The target is the phosphate-specific transport system accessory protein PhoU from Lachnospiraceae.

Target sequence: MRQMHHRKVLLQMRDKYNEELKELNAALVEMGKMCKEAISKDVDALADTKSDDIDQIRILYEKIIKQREEIENLCYSLVLRQQPVASDLRNISSATRVIVDMERIGVNALDIAEIIPYVADSPLKTQVPILMMADAASYMVSKSVEAFVDKDIELADSVIAYDDTVDDLFDEVKSSIIESIRDGKKKDGSAAIDIVMIAKYFERMGDHAENIAKLVHYSLNE

Starting binder sequence: DEDDDDEELVEELEERVPEHIDRRFRRRADDDRDDDDGDETLEEELDLLMEIFRQILRAIMEQDE

The two are predicted to dock like this:
């Protein structure tokens, strides 16, 4: 009787721990989806600037902050109540770093949203690969979170390598803006700095997604 | 004339640099978490903006022959 009760309690504790791990992974995926939605709203606003687009991105950023807090609470519960082993501690510690990078992606999306009104009427923004950078950042966010949740080293390595594409696109935006100014498109040039900064914030999103992918290696090796 | 248009463009661009810094300052001031792992400081952001501005200014002043 006493051994049966002990075994039943241990099975219930193990089930609760496994359920909280599933909740953590689902919450990480959901936070990544919120980041991708923020990028999509930046793209929509770049194509057709409307005043409520920026407000929608602010609302989404507040949801990203709240999701980070929920993930922090899940990590705290896993550490304090479940007595995780060393490999679990490394995974939970890595998750607390992943959400920092994801929140920074959200901040960068909000930074872009605040610049968009200054480039709304500039034809320069359609002459550079800004939308390709947004697609690349969105792809990197999605795949870095997937790699982390699934512990997929090959996918993580592909994301790390893909960051070179985002870096090259940023260099292309910068050189194309400068060349357009040099070629006499000066009356359209008042938004030049703003366009380059939008591209820089997409490049920073790529950097943060790369950091998430690198954490796959960290969570498995040390 | 064309020199006057260049001066207006330079002035417009000069006004944009402080606004980018102000935005980042407001964002940093609202963030009460421990930060700066992987993010640029306000000084680094200003250096980037000034480098971009100088490259654009150089392009404005160049003449094709």
């Amino acid at each position: 009787m006493r051994q049966m009760h002990h075994r039943k309690v241990l099975l219930q504790m193990r089930d609760k721990y496994n359920e909280e791990l599933k909740e953590l992974n689902a919450a990480l995926v959901e936070m990544g989806k919120m980041c991708k939605e923020a990028i999509s709203k930046d793209v929509d606003a770049l194509a057709d600037t409307k005043s409520d687009d920026i407000d929608q991105i602010r609302i989404l950023y507040e949801k990203i902050i709240k999701q980070r807090e929920e993930i922090e609470n899940l990590c705290y519960s896993l550490v304090l109540r479940q007595q995780p082993v060393a490999s679990d501690l490394r995974n939970i510690s890595s998750a607390t770093r992943v959400i920092v990078d994801m929140e920074r992606i959200g901040v960068n999306a909000l930074d872009i949203a605040e610049i968009i009104p200054y480039v709304a009427d500039s034809p320069l923004k359609t002459q550079v690969p800004i939308l390709m950078m947004a697609d690349a950042a969105s792809y990197m966010v999605s795949k870095s979170v997937e790699a982390f949740v699934d512990k997929d080293i090959e996918l993580a390595d592909s994301v790390i390598a893909y960051d070179d594409t985002v870096d090259d696109l940023f260099d292309e935006v910068k050189s194309s803006i400068i060349e357009s100014i040099r070629d006499g498109k000066k009356k359209d040039g008042s938004a030049a700095i703003d366009i380059v900064m939008i591209a820089k914030y997409f490049e920073r999103m790529g950097d943060h997604a790369e950091n998430i992918a690198k954490l796959v290696h960290y969570s498995l090796n040390e | 004339d064309e020199d006057d248009d260049d001066e207006e463009l330079v002035e417009e661009l000069e006004e944009r640099v402080p606004e980018h810094i102000d935005r980042r300052f407001r964002r940093r001031a609202d963030d009460d978490r421990d930060d700066d792992d992987g993010d640029e400081t306000l000084e680094e952001e200003l250096d980037l903006l000034m480098e971009i501005f100088r490259q654009i200014l150089r392009a404005i002043m160049e003449q094709d022959e």

All structures and binding outcomes described here are computed, and none has been measured.

## Design 1: E45T

Binder E45 packs against target M197, hydrogen-bonds to Y201 and forms a salt bridge with R204. With E45T, predicted affinity is essentially unchanged, and the starting design remains the running best. Threonine keeps the M197 contact and hydrogen-bonds to R204, suggesting that a neutral polar group can replace the charge.

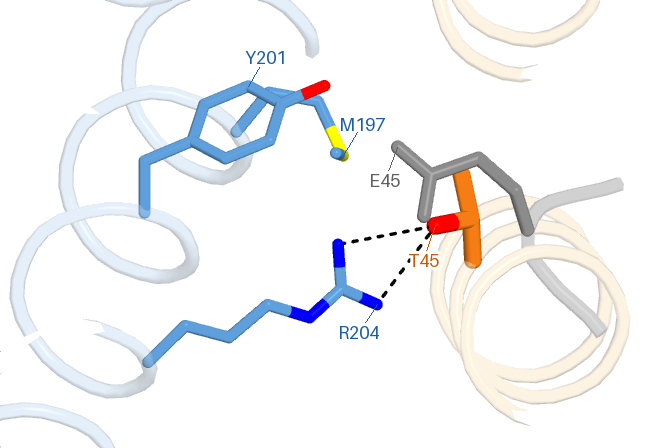
E45T near target M197, Y201 and R204, with the old side chain gray, the new one orange and target residues blue. The close-ups each come from a single predicted structure, whose polar contacts are dashed; some don't hold up in repeat predictions, and the text doesn't count them.

## Design 2: R23G+R27Q

Both binder arginines form salt bridges with target D111; R23 also contacts E114, I115 and Y201, and R27 contacts L110 and E114. The predicted effect of R23G+R27Q is strongly negative. No reliable binding mode emerges, probably because two positive charges facing an acidic patch disappear together.

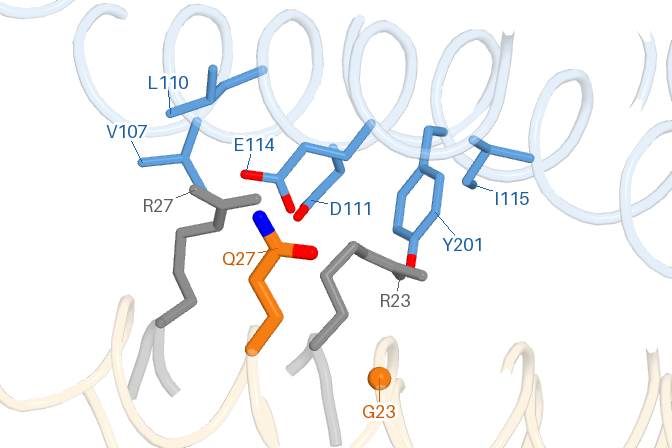
R23G+R27Q overlaid on the earlier pose, near target D111, E114 and Y201.

## Design 3: R24E

Binder R24 lies close to the like charge of target R204. R24E leaves predicted affinity about level and is not kept. The glutamate pairs with R204 and hydrogen-bonds to target Y201, but binder R23 loses its salt bridge to target D111, which may offset the gain.

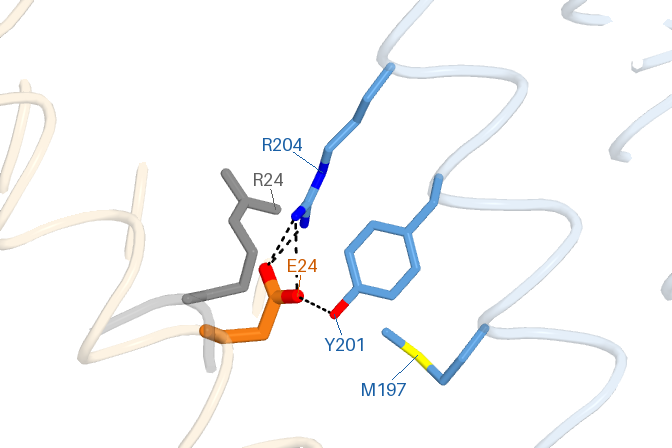
R24E near target Y201 and R204, with the old binder overlaid on the new pose.

## Design 4: Q55K+I56L+A59S

Binder Q55 rests against target I178, I56 against I193, and A59 against I181 and R182. Q55K+I56L+A59S is a much poorer predicted binder. Its placement is uncertain; added polarity and altered shape may suit this largely hydrophobic surface badly, though no single substitution can be blamed.

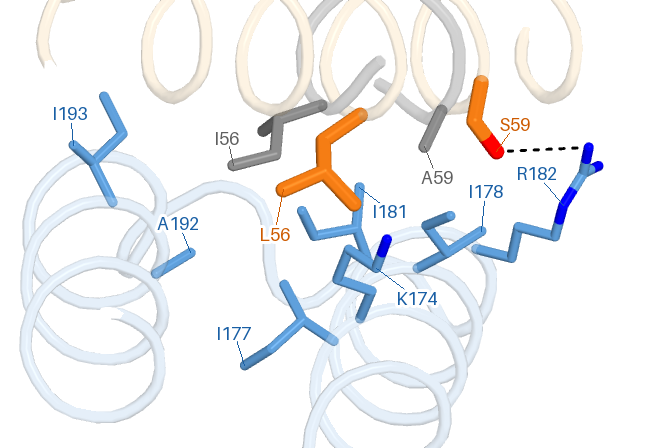
I56L and A59S near target I181, R182 and I193.

## Design 5: T41E

Binder T41 has no consistent contact with the target. Predicted affinity rises with T41E, which becomes the running best. Glutamate forms a salt bridge with target R204 and a hydrogen bond with H208, so its reach and negative charge likely explain the gain.

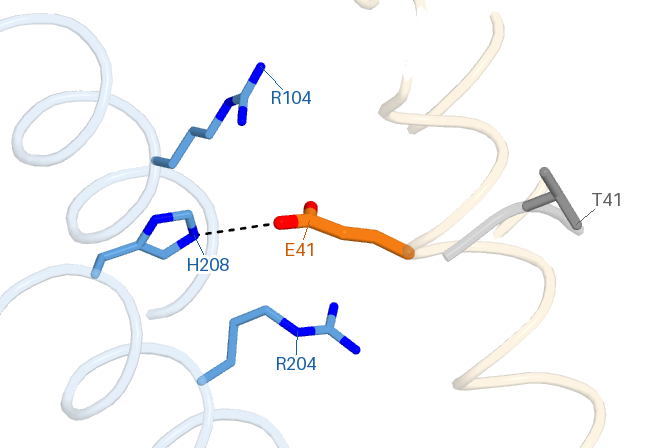
T41E near target R204 and H208, with the old binder overlaid on the new pose.

## Design 6: L48V+E62D

Binder L48 sits against target F170, V196, M197 and K200, while E62 pairs with R182. The predicted effect of L48V+E62D is neutral, and neither is retained. Valine reaches only K200, and aspartate just grazes R182. The contacts do not explain why these losses are tolerated.

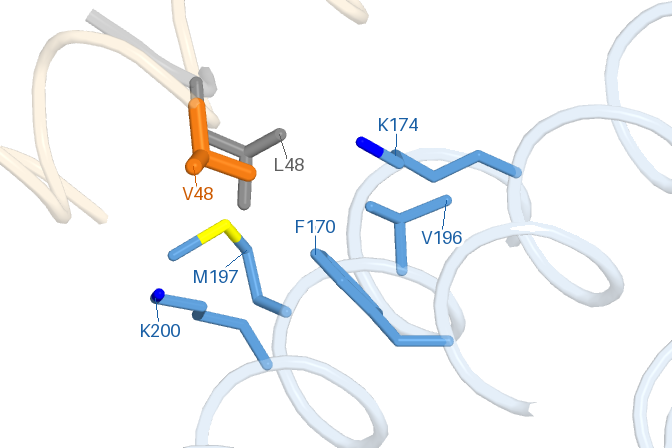
L48V near target F170, V196, M197 and K200.

## Design 7: R16S+L48Q

Binder R16 lies against target Y118 and pairs with D194, and L48 covers the patch around target V196. With R16S+L48Q, predicted affinity falls sharply. No dependable pose is found, plausibly because a salt bridge is removed while a polar amide is placed on hydrophobic surface.

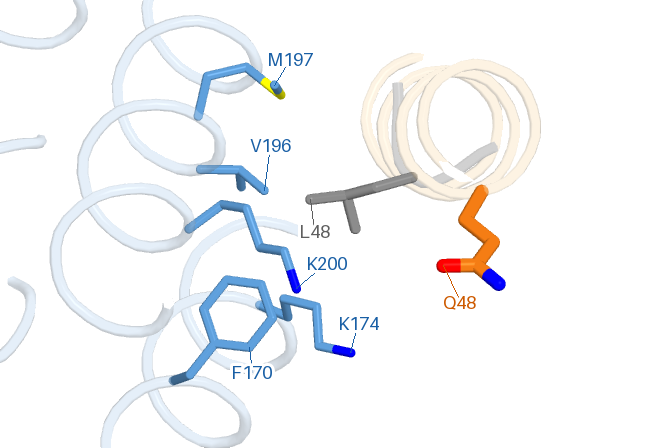
L48Q overlaid on the earlier pose, near target F170, V196 and M197.

## Design 8: H20Y

Binder H20 contacts target I115, D194 and M197 and hydrogen-bonds to D194. H20Y is a poorer predicted binder. Tyrosine keeps only M197 of these and hydrogen-bonds to target Y201, while binder R23 loses its own bond to Y201. The larger ring may fit less well.

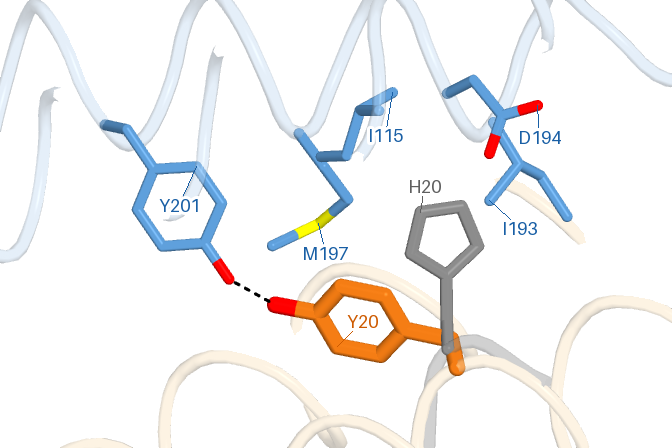
H20Y near target I115, D194, M197 and Y201.

## Design 9: R23F+E41R

Binder R23 forms a salt bridge with target D111, and binder E41 one with target R204. R23F+E41R has a large negative predicted effect. The binder cannot be placed with confidence, likely because both charge pairs are broken and an arginine now faces R204.

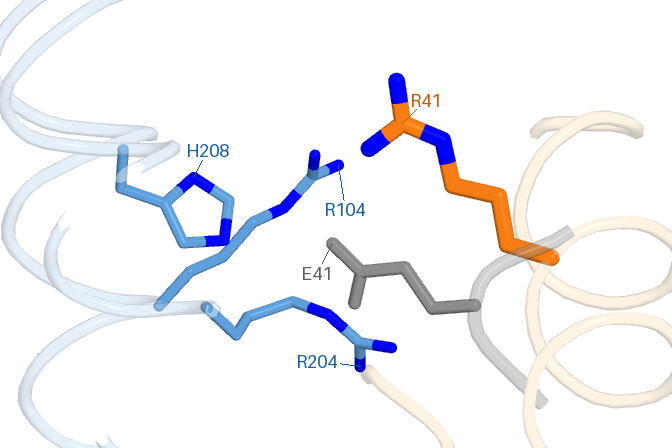
E41R overlaid on the earlier pose, near target R104, R204 and H208.

## Design 10: L13V+E45N+I60A

Binder L13 contacts target S190 and I193, E45 engages M197, Y201 and R204, and I60 skims I181 and K186. Predicted affinity falls with L13V+E45N+I60A. Valine trades S190 for G189, asparagine retains hydrogen bonds without the salt bridge, and alanine contacts K186. Since threonine is tolerated at 45, contacts lost along the binder's first helix may matter more than the charge.

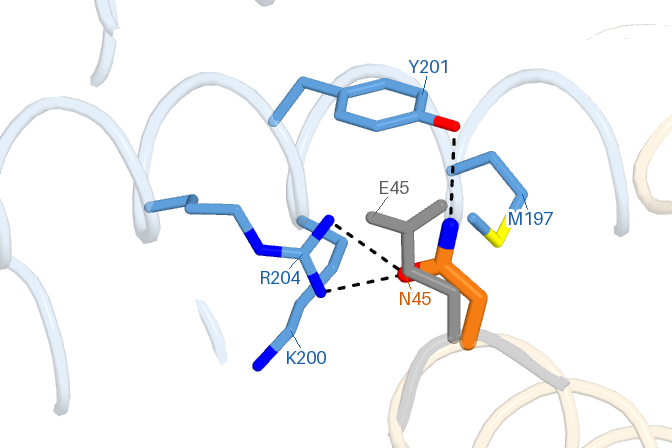
E45N near target M197, Y201 and R204.

## Design 11: R16M+I52F+I60M

Binder R16 engages target Y118 and D194, I52 contacts K174 and V196, and I60 lightly touches I181 and K186. The predicted effect of R16M+I52F+I60M is negative. Phenylalanine adds target I177, I178 and I193, but both methionines make only glancing contact and the binder shifts. The extra packing apparently fails to offset the shift and the lost D194 salt bridge.

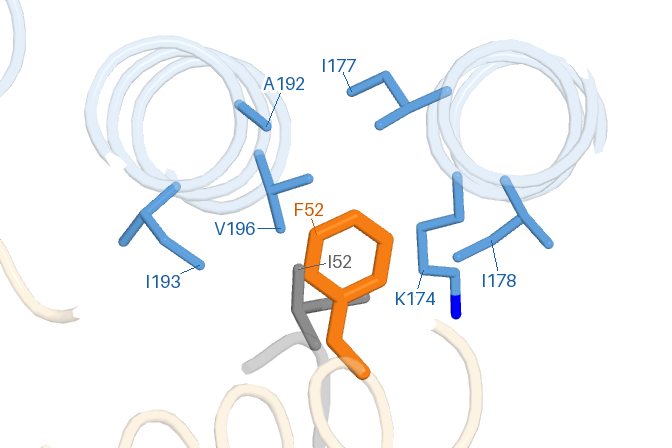
I52F near target K174, I177, I178, I193 and V196.

## Design 12: G38Y+L48F+E65Q

Binder G38 and E65 make no stable target contact, while L48 lies on target F170, V196, M197 and K200. G38Y+L48F+E65Q is a better predicted binder and becomes the running best. Phenylalanine keeps all four contacts and adds K174, tyrosine packs against target R104, and glutamine stays free. Either ring could account for the gain by covering more surface.

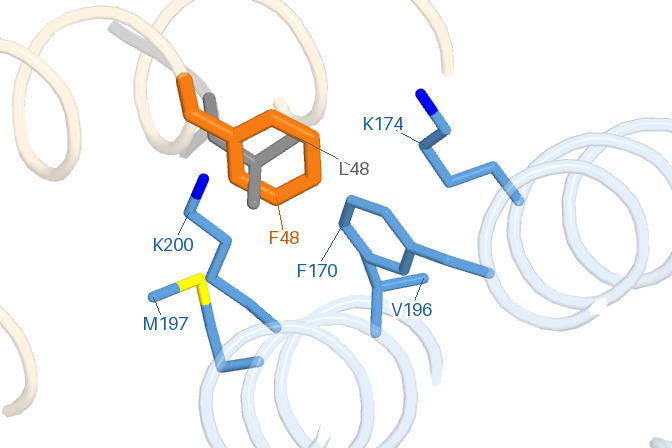
L48F near target F170, K174, V196, M197 and K200.

## Design 13: H20Y

In the updated binder, H20 still contacts target I115 and M197 and hydrogen-bonds to D194. With H20Y, predicted affinity falls. Tyrosine keeps I115 and M197 but loses D194, and binder R23 loses its bonds to target D111 and Y201. As in design 8, the bulkier ring seems to disturb its neighbor.

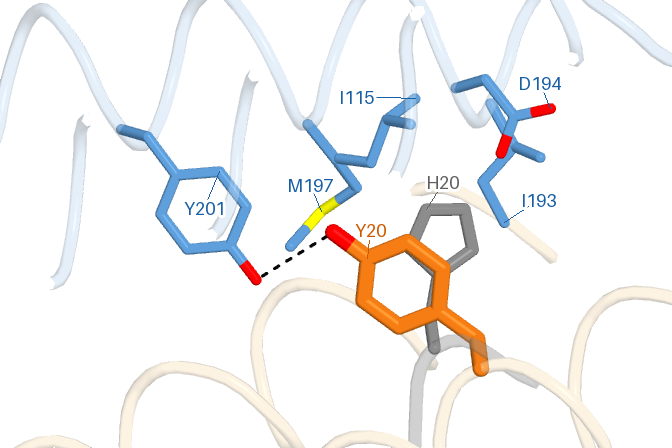
H20Y near target I115, D194 and M197.

## Design 14: Q55E

Binder Q55 makes only marginal contact with target I178. Q55E brings no appreciable change in predicted affinity, so the running best stands. Glutamate packs against I178 but gains no salt bridge, which may explain why its charge adds little.

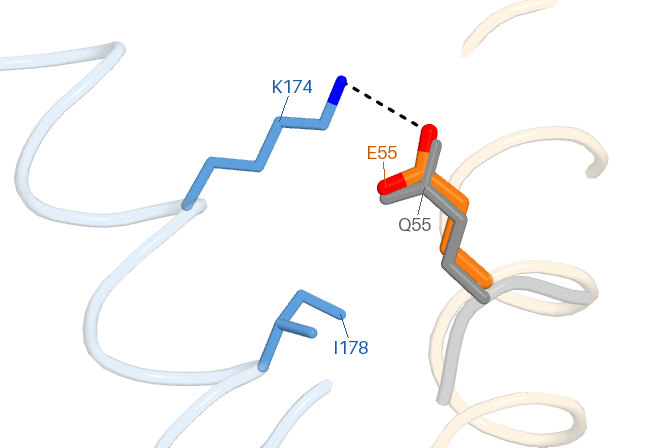
Q55E near target K174 and I178.

## Design 15: L9F+R16E+D35N

Binder L9 contacts target K186, G189 and S190, R16 pairs with D194, and D35 with R104. Predicted affinity drops steeply with L9F+R16E+D35N. No convincing pose remains. Removing two salt bridges and setting a glutamate opposite D194 is a likely cause, though added bulk at 9 may contribute.

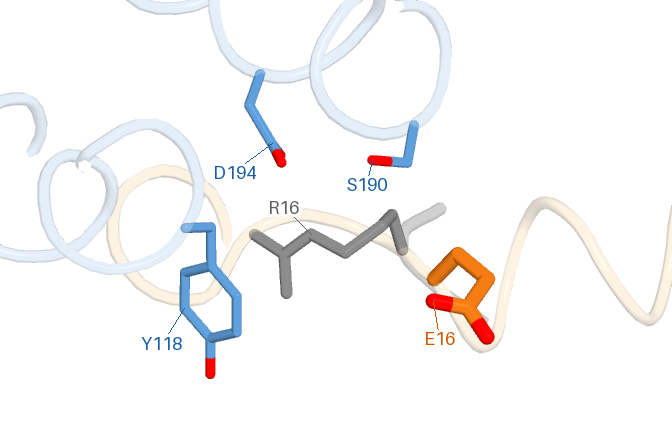
R16E overlaid on the earlier pose, near target Y118, S190 and D194.

## Design 16: D37E+Q55E+Q63R

Binder D37 has no lasting target contact, Q55 brushes target I178, and Q63 contacts R182, K186 and the G184 backbone. The predicted effect of D37E+Q55E+Q63R is positive, and all three enter the running best. Arginine hydrogen-bonds to the target I181 backbone and lies along R182, G184 and K186, while the glutamates touch little or nothing. With Q55E neutral alone, Q63R is the likeliest contributor, although it is not tested separately.

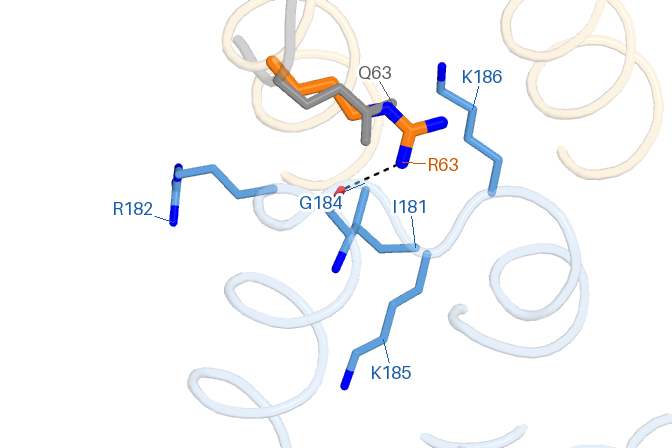
Q63R near target I181, R182, G184 and K186.

## Design 17: H20Y+E45L

Binder H20 contacts target I115, D194 and M197, while E45 bonds to Y201 and R204. H20Y+E45L is a far poorer predicted binder. Leucine packs against M197 and Y201 but loses both polar bonds. Tyrosine keeps a hydrogen bond to D194 here, so the lost polarity at 45 may compound a problem of size at 20.

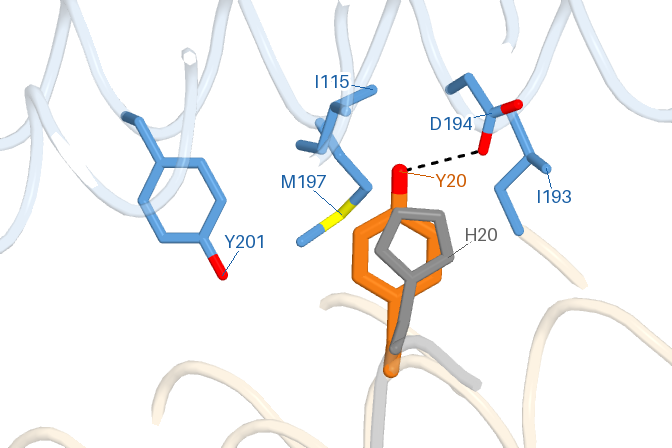
H20Y near target I115, D194, M197 and Y201.

## Design 18: R24F+D36P

Binder R24 now pairs with target D111 and hydrogen-bonds to Y201, whereas D36 has no regular contact. Predicted affinity rises with R24F+D36P, making it the running best. Neither new residue holds a target contact, but binder R28 now pairs with D111, R33 reaches target V100, and Y38 reaches H208. The benefit is probably indirect, perhaps from proline stiffening the start of the second helix; the contacts do not settle it.

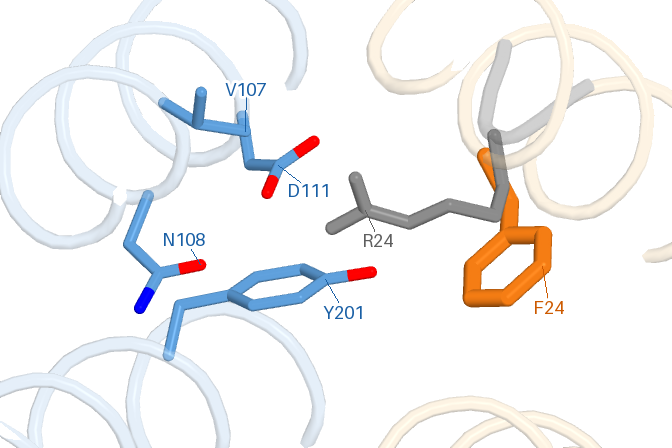
R24F near target V107, N108, D111 and Y201.

## The final design and the target's preferences

Design 18 is the best overall and a far better predicted binder than the start, with a confidently modelled interface. It carries R24F+D36P+D37E+G38Y+T41E+L48F+Q55E+Q63R+E65Q.

Final binder sequence: DEDDDDEELVEELEERVPEHIDRFFRRRADDDRDDPEYDEELEEELDFLMEIFREILRAIMERDQ

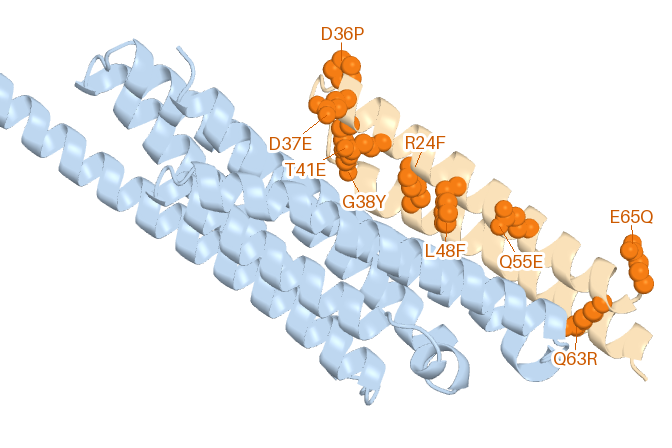
The final complex, with the target pale blue, the binder pale orange and side chains that differ from the start as orange spheres.

The predictions favor a hydrophobic core bordered by matched charges. Binder F48, L49, I52, F53 and I56 cover the target surface formed by F170, I178, I181, I193, V196 and M197. An aromatic ring suits binder position 48, although valine is tolerated.

On the binder's first helix, the predictions favor arginines at 16, 23 and 27, facing target D194, D111 and E114 respectively, and histidine over tyrosine at 20. On the second, they favor glutamate at 41 and a polar group at 45, near target R204 and Y201. Tyrosine at 38 and arginine at 63 appear useful at the edges, though each arrives with other substitutions.

The changes to avoid, judging mostly from combined substitutions, are removing the arginines at 16 and 23, setting like charges against target D194 or R204, and placing polar side chains in the hydrophobic core.